Researcher: Which surface of the target does the binder cover? The binder is a nanobody, and the target is a 3-hydroxyacyl-[acyl-carrier-protein] dehydratase from Aureispira.

Target sequence: MLQGDFFSLTQQNITENTIDSQISLMVDHSIYQGHFPQQPVVPGVCMMQILAELTTEALGKKVRLKKAQQVKFLIPIVPQKNPDLQVKIKYATNDNGTLKITGSIHSEELTFFKFKGTLA

Starting nanobody: EVQLVESGGGLVRAGGSLRLSCAASLRSSSLVILLMGWFRQDPGKEREFVAAIWWDSDYTSYPDSVKGRFTISKDNARNAVYLQMNNLKPEDTAVYYCAVVVVDLEVFKNYVYWGQGTQVTVSS

Predicted complex (target, then binder):
């Protein structure tokens, strides 16, 4: 569970099938010291987990990463440089009840991460 | 599982150039490369970051000690990364290690893999 430890949710707006969230990173989190030496960047798996947790928060039901169809790691998120992030998630319910999502993490005009996949 | 094959090290005089290469073999279709890079290590010292390149973009990172002299590049089709080292100095003498960060999309975990290292020796 990253929320409350790795990041905090500061604002969330839900419009039909779009979830817009603002989050703040805990920039001194110990995970940055051990993942990739001398490169304190948000780990790729954490970016995907943030999407699942924000979707859980928005929809009021627990969903987990099930499948990743497309993942793009574009620009590293350096917590000291970009501690405040905007996360956009669009979702749709599949016929079998799983959620198909597209998500992105950005700050102003920079896009750090794009994801297409399934939550259940 | 990932295997890294490094090459291109050797002995060169100060002011000279070398080009290091590293190719990654991904043994599972669930693995995607996030970034590849180079580190170096002198005996008795900590491993030092040298260069990194992100796989889905052209974003690169270098410390001040090599900026302007070293250039990292990639070949996505070959899963390969290259380090062009120009204007080499005796202080650049080290074992150079290739590294790759992958994400396993079946289990949603990050892994870092390291090469065995290639010796670069810069003589005065």
């Amino acid at each position: 569970m990253l929320q409350g430890d790795f990041f905090s949710l500061t604002q969330q707006n839900i419009t039909e099938n779009t979830i817009d969230s603002q989050i703040s990173l805990m920039v001194d989190h110990s995970i940055y010291q051990g993942h990739f030496p001398q490169q304190p960047v948000v780990p790729g798996v954490c970016m995907m987990q943030i999407l699942a947790e924000l979707t859980t928060e928005a929809l009021g039901k627990k969903v987990r990463l099930k499948k990743a169809q497309q993942v793009k790691f574009l620009i590293p998120i350096v917590p000291q440089k970009n501690p405040d992030l905007q996360v956009k998630i669009k979702y749709a319910t599949n016929d079998n009840g799983t959620l198909k999502i597209t998500g992105s993490i950005h700050s102003e005009e920079l896009t750090f991460f794009k994801f297409k996949g399934t939550l259940a | 599982e990932v295997q890294l094959v490094e090459s291109g090290g050797g002995l060169v005089r100060a002011g000279g150039s070398l080009r290091l290469s590293c190719a990654a073999s991904l043994r599972s279709s669930s693995l995607v490369i996030l970034l590849m890079g180079w580190f170096r290590q002198d005996p008795g010292k900590e491993r030092e970051f040298v260069a990194a390149i992100w796989w889905d973009s052209d974003y690169t990172s270098y410390p001040d000690s090599v900026k302007g002299r070293f250039t990292i590049s990639k070949d996505n089709a070959r899963n390969a990364v290259y380090l062009q080292m120009n204007n080499l100095k005796p202080e650049d003498t080290a074992v150079y290690y290739c590294a790759v960060v992958v994400v396993d999309l079946e289990v949603f975990k990050n892994y870092v893999y390291w090469g065995q290292g290639t010796q670069v020796t810069v003589s005065s």

Modeller: It covers a largely hydrophobic patch. With both chains numbered sequentially, the target's His35 to Gln39 meet the nanobody's framework, CDR1 and CDR3. CDR3 also reaches helical Val45 and Met48 and the strand around Leu65, while CDR2 lies along the target's Lys72 to Pro76. Every structure and binding outcome here comes from computation, with nothing measured experimentally.

Researcher: Is D56Y, in CDR2, bad news for binding?

Modeller: Yes, the prediction is worse. Asp56 rests against the target's Lys72 and hydrogen-bonds to the backbone of Phe73. Tyrosine does neither, only grazing Phe73 and Leu74, and the binder's Tyr59 loses the target's Ile75. A short polar side chain seems better suited to this strand edge.

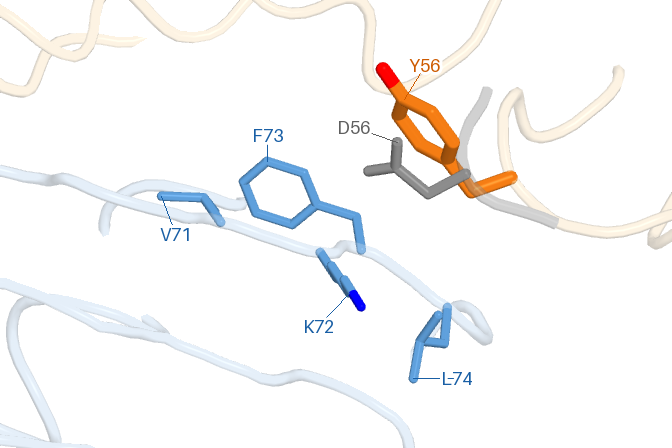
D56Y near the target's Lys72, Phe73 and Leu74, with the old side chain gray, the new one orange and target residues blue. The close-ups each come from a single predicted structure, whose polar contacts are dashed; only those that persist from model to model count as bonds in the text.

Researcher: Is binding impaired by D56E/Y59L/L105R?

Modeller: Yes, it is predicted to weaken. Glu56 keeps the charge but loses the hydrogen bond, while Leu59 still covers the target's Ile75 and Pro76. In CDR3, Leu105 lies against the target's Met48, Ala68 and Val71; arginine bonds to the Ala68 backbone but gives up Met48. No single substitution can be blamed.

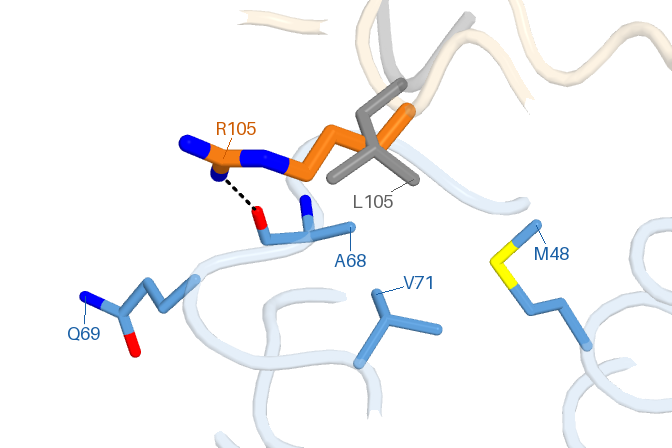
L105R beside the target's Met48, Ala68 and Val71.

Researcher: True or false: the F108H candidate and the current lead bind about equally.

Modeller: False; its computed binding is far worse. Phe108, in CDR3, sits against the target's Met48, Leu65, Lys66 and Lys67. Histidine retains only Leu65, probably because a smaller, more polar ring fills this hydrophobic site poorly.

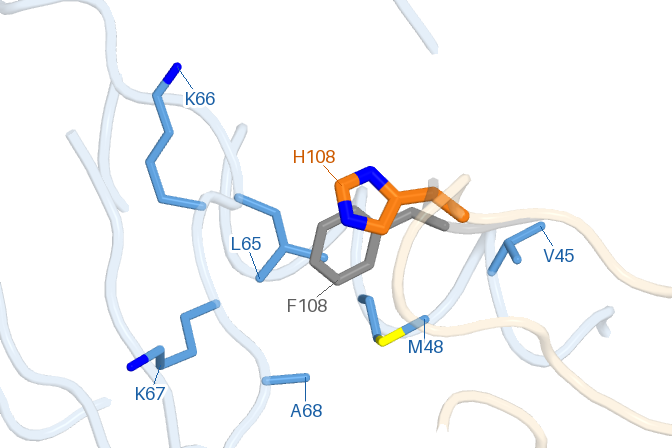
F108H with the target's Met48 and Leu65 to Ala68.

Researcher: Does L34W/Y59M/L105I spell trouble?

Modeller: Yes, modelled binding drops. In CDR1, Leu34 touches the target's Phe73, and tryptophan adds Val41, Pro43 and Gly44. Met59 keeps the tyrosine's partners, but Ile105 holds only Ala68, losing Met48 and Val71. That loss may outweigh the gain, though the effects cannot be separated.

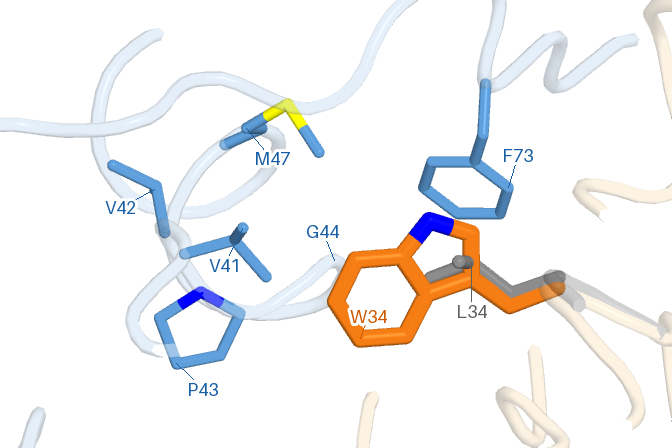
L34W among the target's Val41 to Gly44, Met47 and Phe73.

Researcher: Does W54I/S57M/V112W impair binding?

Modeller: Yes, severely in the prediction, with no reliable bound structure. In the current lead, CDR2's Trp54 lies on the target's Pro76, Ser57 bonds to the Leu74 backbone, and CDR3's Val112 grazes His35. Losing a broad ring and a hydroxyl could matter, but there are no trustworthy new contacts to judge by.

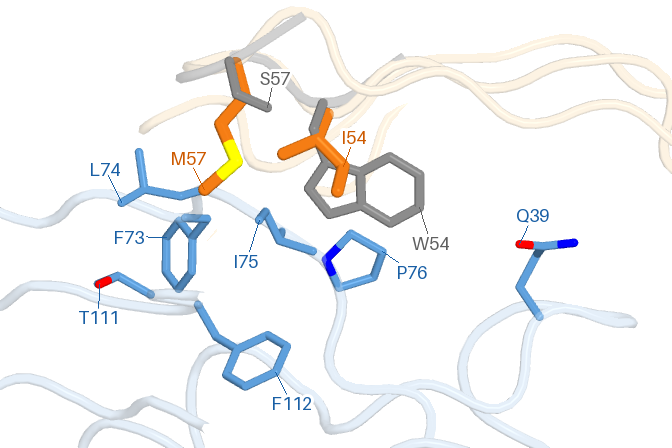
S57M and W54I laid onto the earlier design's pose, near the target's Phe73 to Pro76.

Researcher: Claim: L34H/W54M/S57R binds about as well as the current lead.

Modeller: False; it is predicted to be far worse, and its placement is uncertain too. It replaces the leucine on the target's Phe73 and again removes Trp54 and Ser57. That shared change suggests the pair matters, without isolating either residue.

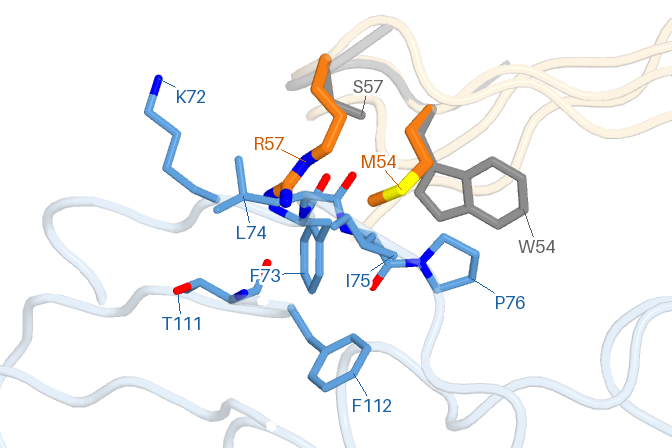
S57R and W54M laid onto the earlier design's pose, near the target's Lys72 to Pro76.

Researcher: Is D56I bad news?

Modeller: Yes, weaker binding is expected. Isoleucine touches the target's Phe73, but cannot hydrogen-bond to its backbone and loses Lys72. Hydrophobic contact apparently does not replace what aspartate offers.

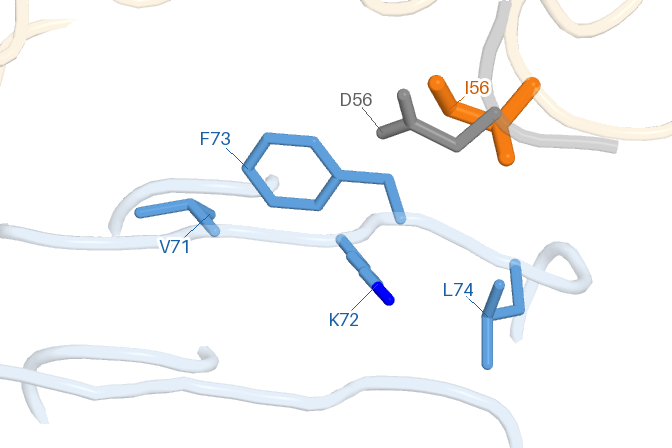
D56I beside the target's Val71 to Leu74.

Researcher: Is binding impaired by L35K/D56V/Y59F?

Modeller: Yes, greatly, according to a prediction that cannot settle on a binding position. Lysine puts a charge where CDR1's Leu35 meets the target's Phe36, valine removes Asp56's hydrogen-bonding group, and phenylalanine drops Tyr59's hydroxyl. Their separate contributions are unknown.

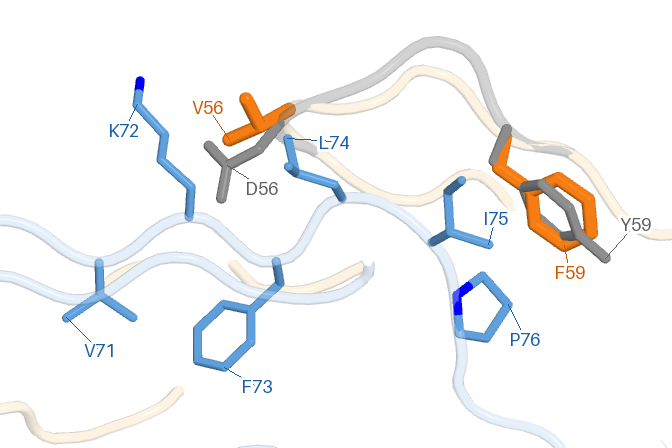
D56V and Y59F laid onto the earlier design's pose, along the target's Val71 to Pro76.

Researcher: True or false: F108E leaves binding about the same.

Modeller: False; predicted binding falls sharply. The phenylalanine's packing is gone, and glutamate merely brushes the target's Val45, Gln49 and Leu65. Despite the nearby lysines, this site appears to want a hydrophobic ring, as the histidine result also suggests.

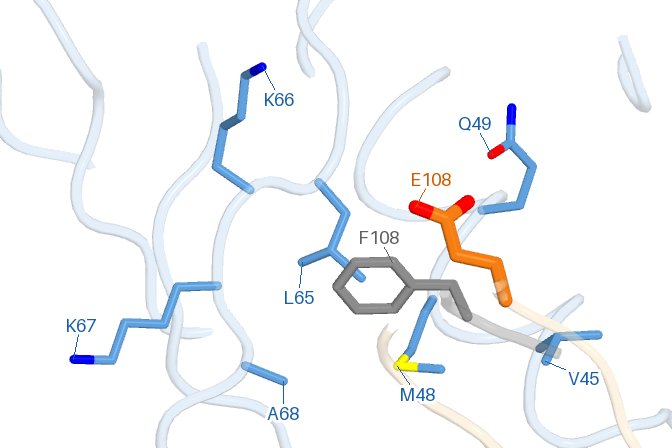
F108E near the target's Val45, Met48, Gln49 and Leu65 to Ala68.

Researcher: Is L35I bad news for the binder?

Modeller: Yes, it is computed to bind worse. Both side chains rest on the target's Phe36, so the contacts do not explain the difference.

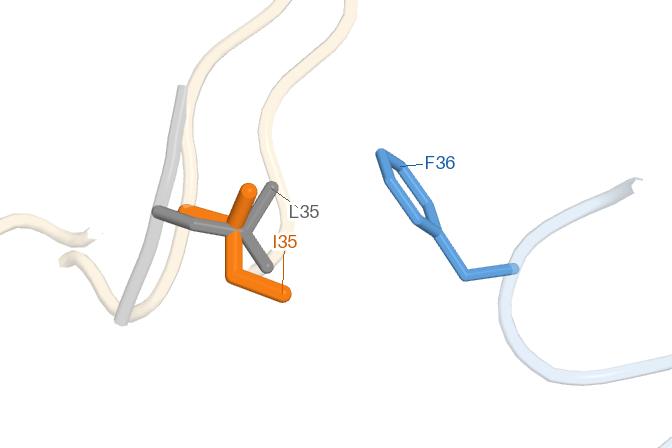
L35I next to the target's Phe36.

Researcher: Does L34Y impair binding?

Modeller: Not at all; predicted binding improves, making this the current lead. Tyrosine keeps the target's Phe73, adds His35 and Met47, and hydrogen-bonds to the Val42 backbone. The gain plausibly comes from a ring that reaches further and carries a hydroxyl to meet that backbone.

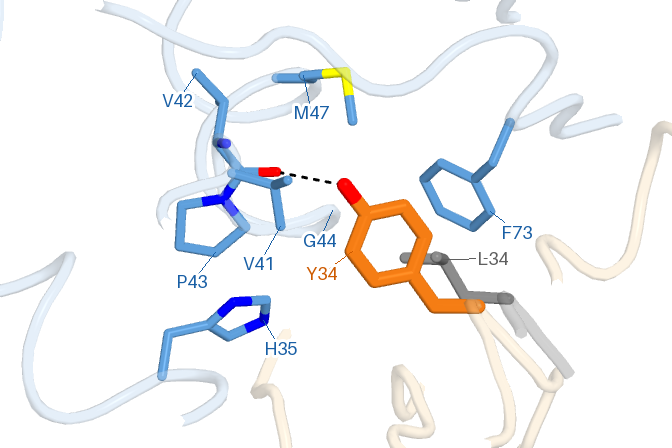
L34Y among the target's His35, Val42, Met47 and Phe73.

Researcher: Claim: adding N110D, in CDR3, makes little difference.

Modeller: False; modelled binding is stronger, and the substitution joins Tyr34 in the current lead. Asn110 already hydrogen-bonds to the target's His35 and the Val45 backbone. Aspartate keeps those bonds, adds one to the Gly44 backbone and nestles against Pro43. Gly44 and Val45 begin a helix, where exposed backbone NH groups generally welcome a negative charge, which may explain the gain.

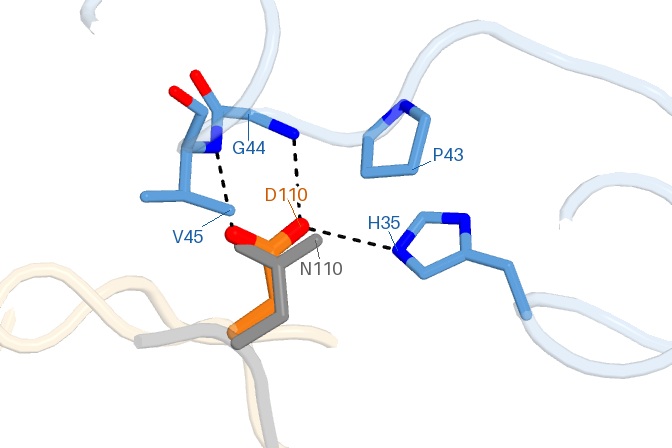
N110D with the target's His35, Pro43, Gly44 and Val45.

Researcher: Is L35R bad news?

Modeller: Neither good nor bad; the prediction is about level, so the current lead stays. Arginine lies on the target's Phe36 as leucine does, presumably through its hydrocarbon stem. The binder's Ala99 and Val112 gain packing, while Tyr34 loses contact with the target's His35 and Asp110 loses its hydrogen bond there.

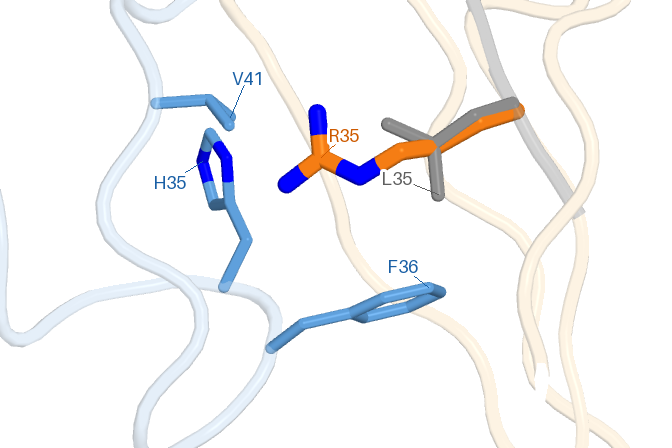
L35R near the target's His35, Phe36 and Val41.

Researcher: Is binding impaired by Y34M/L35P/V101L?

Modeller: No, it is predicted to strengthen, and all three substitutions enter the current lead. Met34 keeps only the target's Phe73, surrendering the tyrosine's wider contacts and hydrogen bond. Pro35 stays on Phe36. In CDR3, Val101 touches Phe36, and the longer leucine also reaches His35, while Trp54 gains Phe73. Better packing around these rings may compensate, but no substitution can take the credit alone.

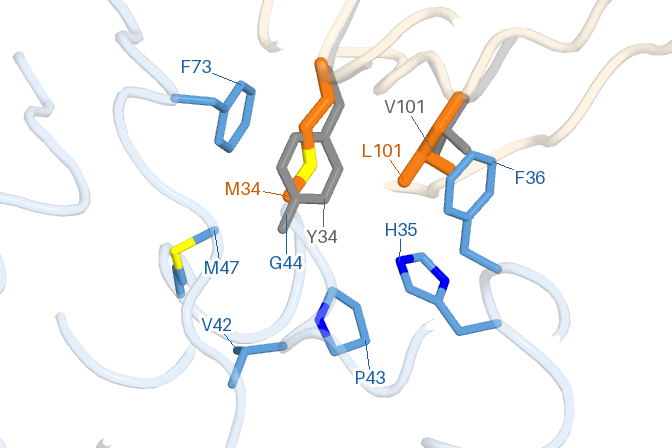
Y34M and V101L near the target's His35, Phe36, Met47 and Phe73.

Researcher: True or false: the V112Q candidate and the current lead bind about equally.

Modeller: True, as computed, so Val112 stays. Valine only skims the target's His35 and Phe36, whereas glutamine hydrogen-bonds to the Gly34 backbone. A bond at the interface's edge may offer little over one with water.

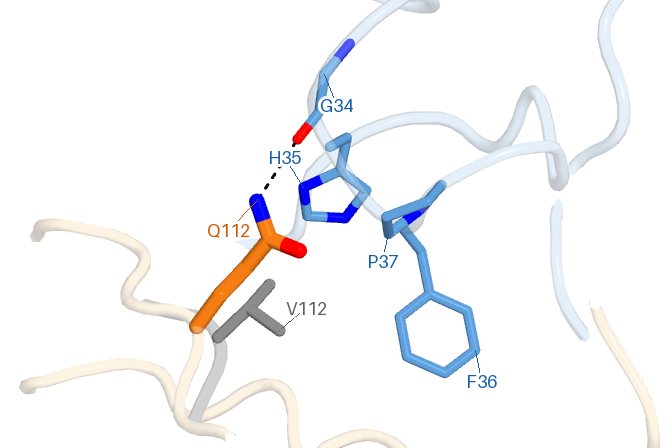
V112Q beside the target's Gly34 to Pro37.

Researcher: Which design is best overall?

Modeller: The one carrying L34M/L35P/V101L/N110D relative to the start. It is predicted to bind far better than the starting nanobody, with a confidently modelled interface.

Final nanobody: EVQLVESGGGLVRAGGSLRLSCAASLRSSSLVIMPMGWFRQDPGKEREFVAAIWWDSDYTSYPDSVKGRFTISKDNARNAVYLQMNNLKPEDTAVYYCAVLVVDLEVFKDYVYWGQGTQVTVSS

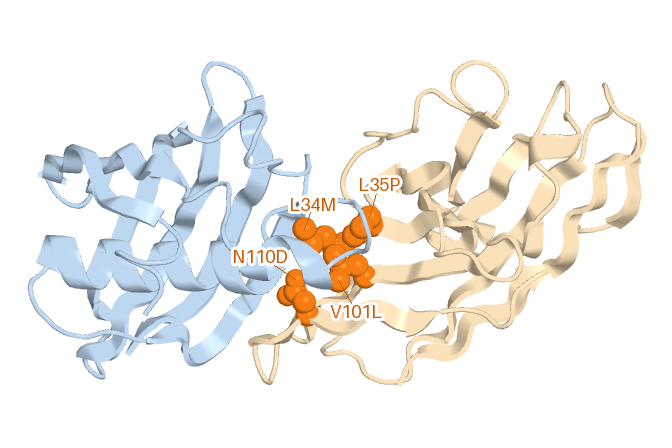
The whole final complex, with the target pale blue, the binder pale orange and side chains that differ from the start as orange spheres.

Researcher: What does this target want from a binder?

Modeller: The predictions favor a hydrophobic aromatic ring at binder position 108, against the target's Met48 and Leu65, and aspartates at 56 and 110, where they bond to exposed target backbone. Hydrophobic side chains at 34 and 101 suit the target's Phe73, His35 and Phe36: tyrosine at 34 helps alone, while methionine there succeeds alongside Pro35 and Leu101.

They also favor keeping the binder's Trp54, Ser57, Tyr59 and Leu105, though these change only in combinations. The framework's Phe39, Arg47, Phe49 and Trp114 hold the target's Phe36 to Gln39 and remain untested.

The substitutions to avoid are polar residues at 108, longer or hydrophobic replacements at 56, and isoleucine at 35. An extra contact or hydrogen bond does not by itself guarantee better predicted binding.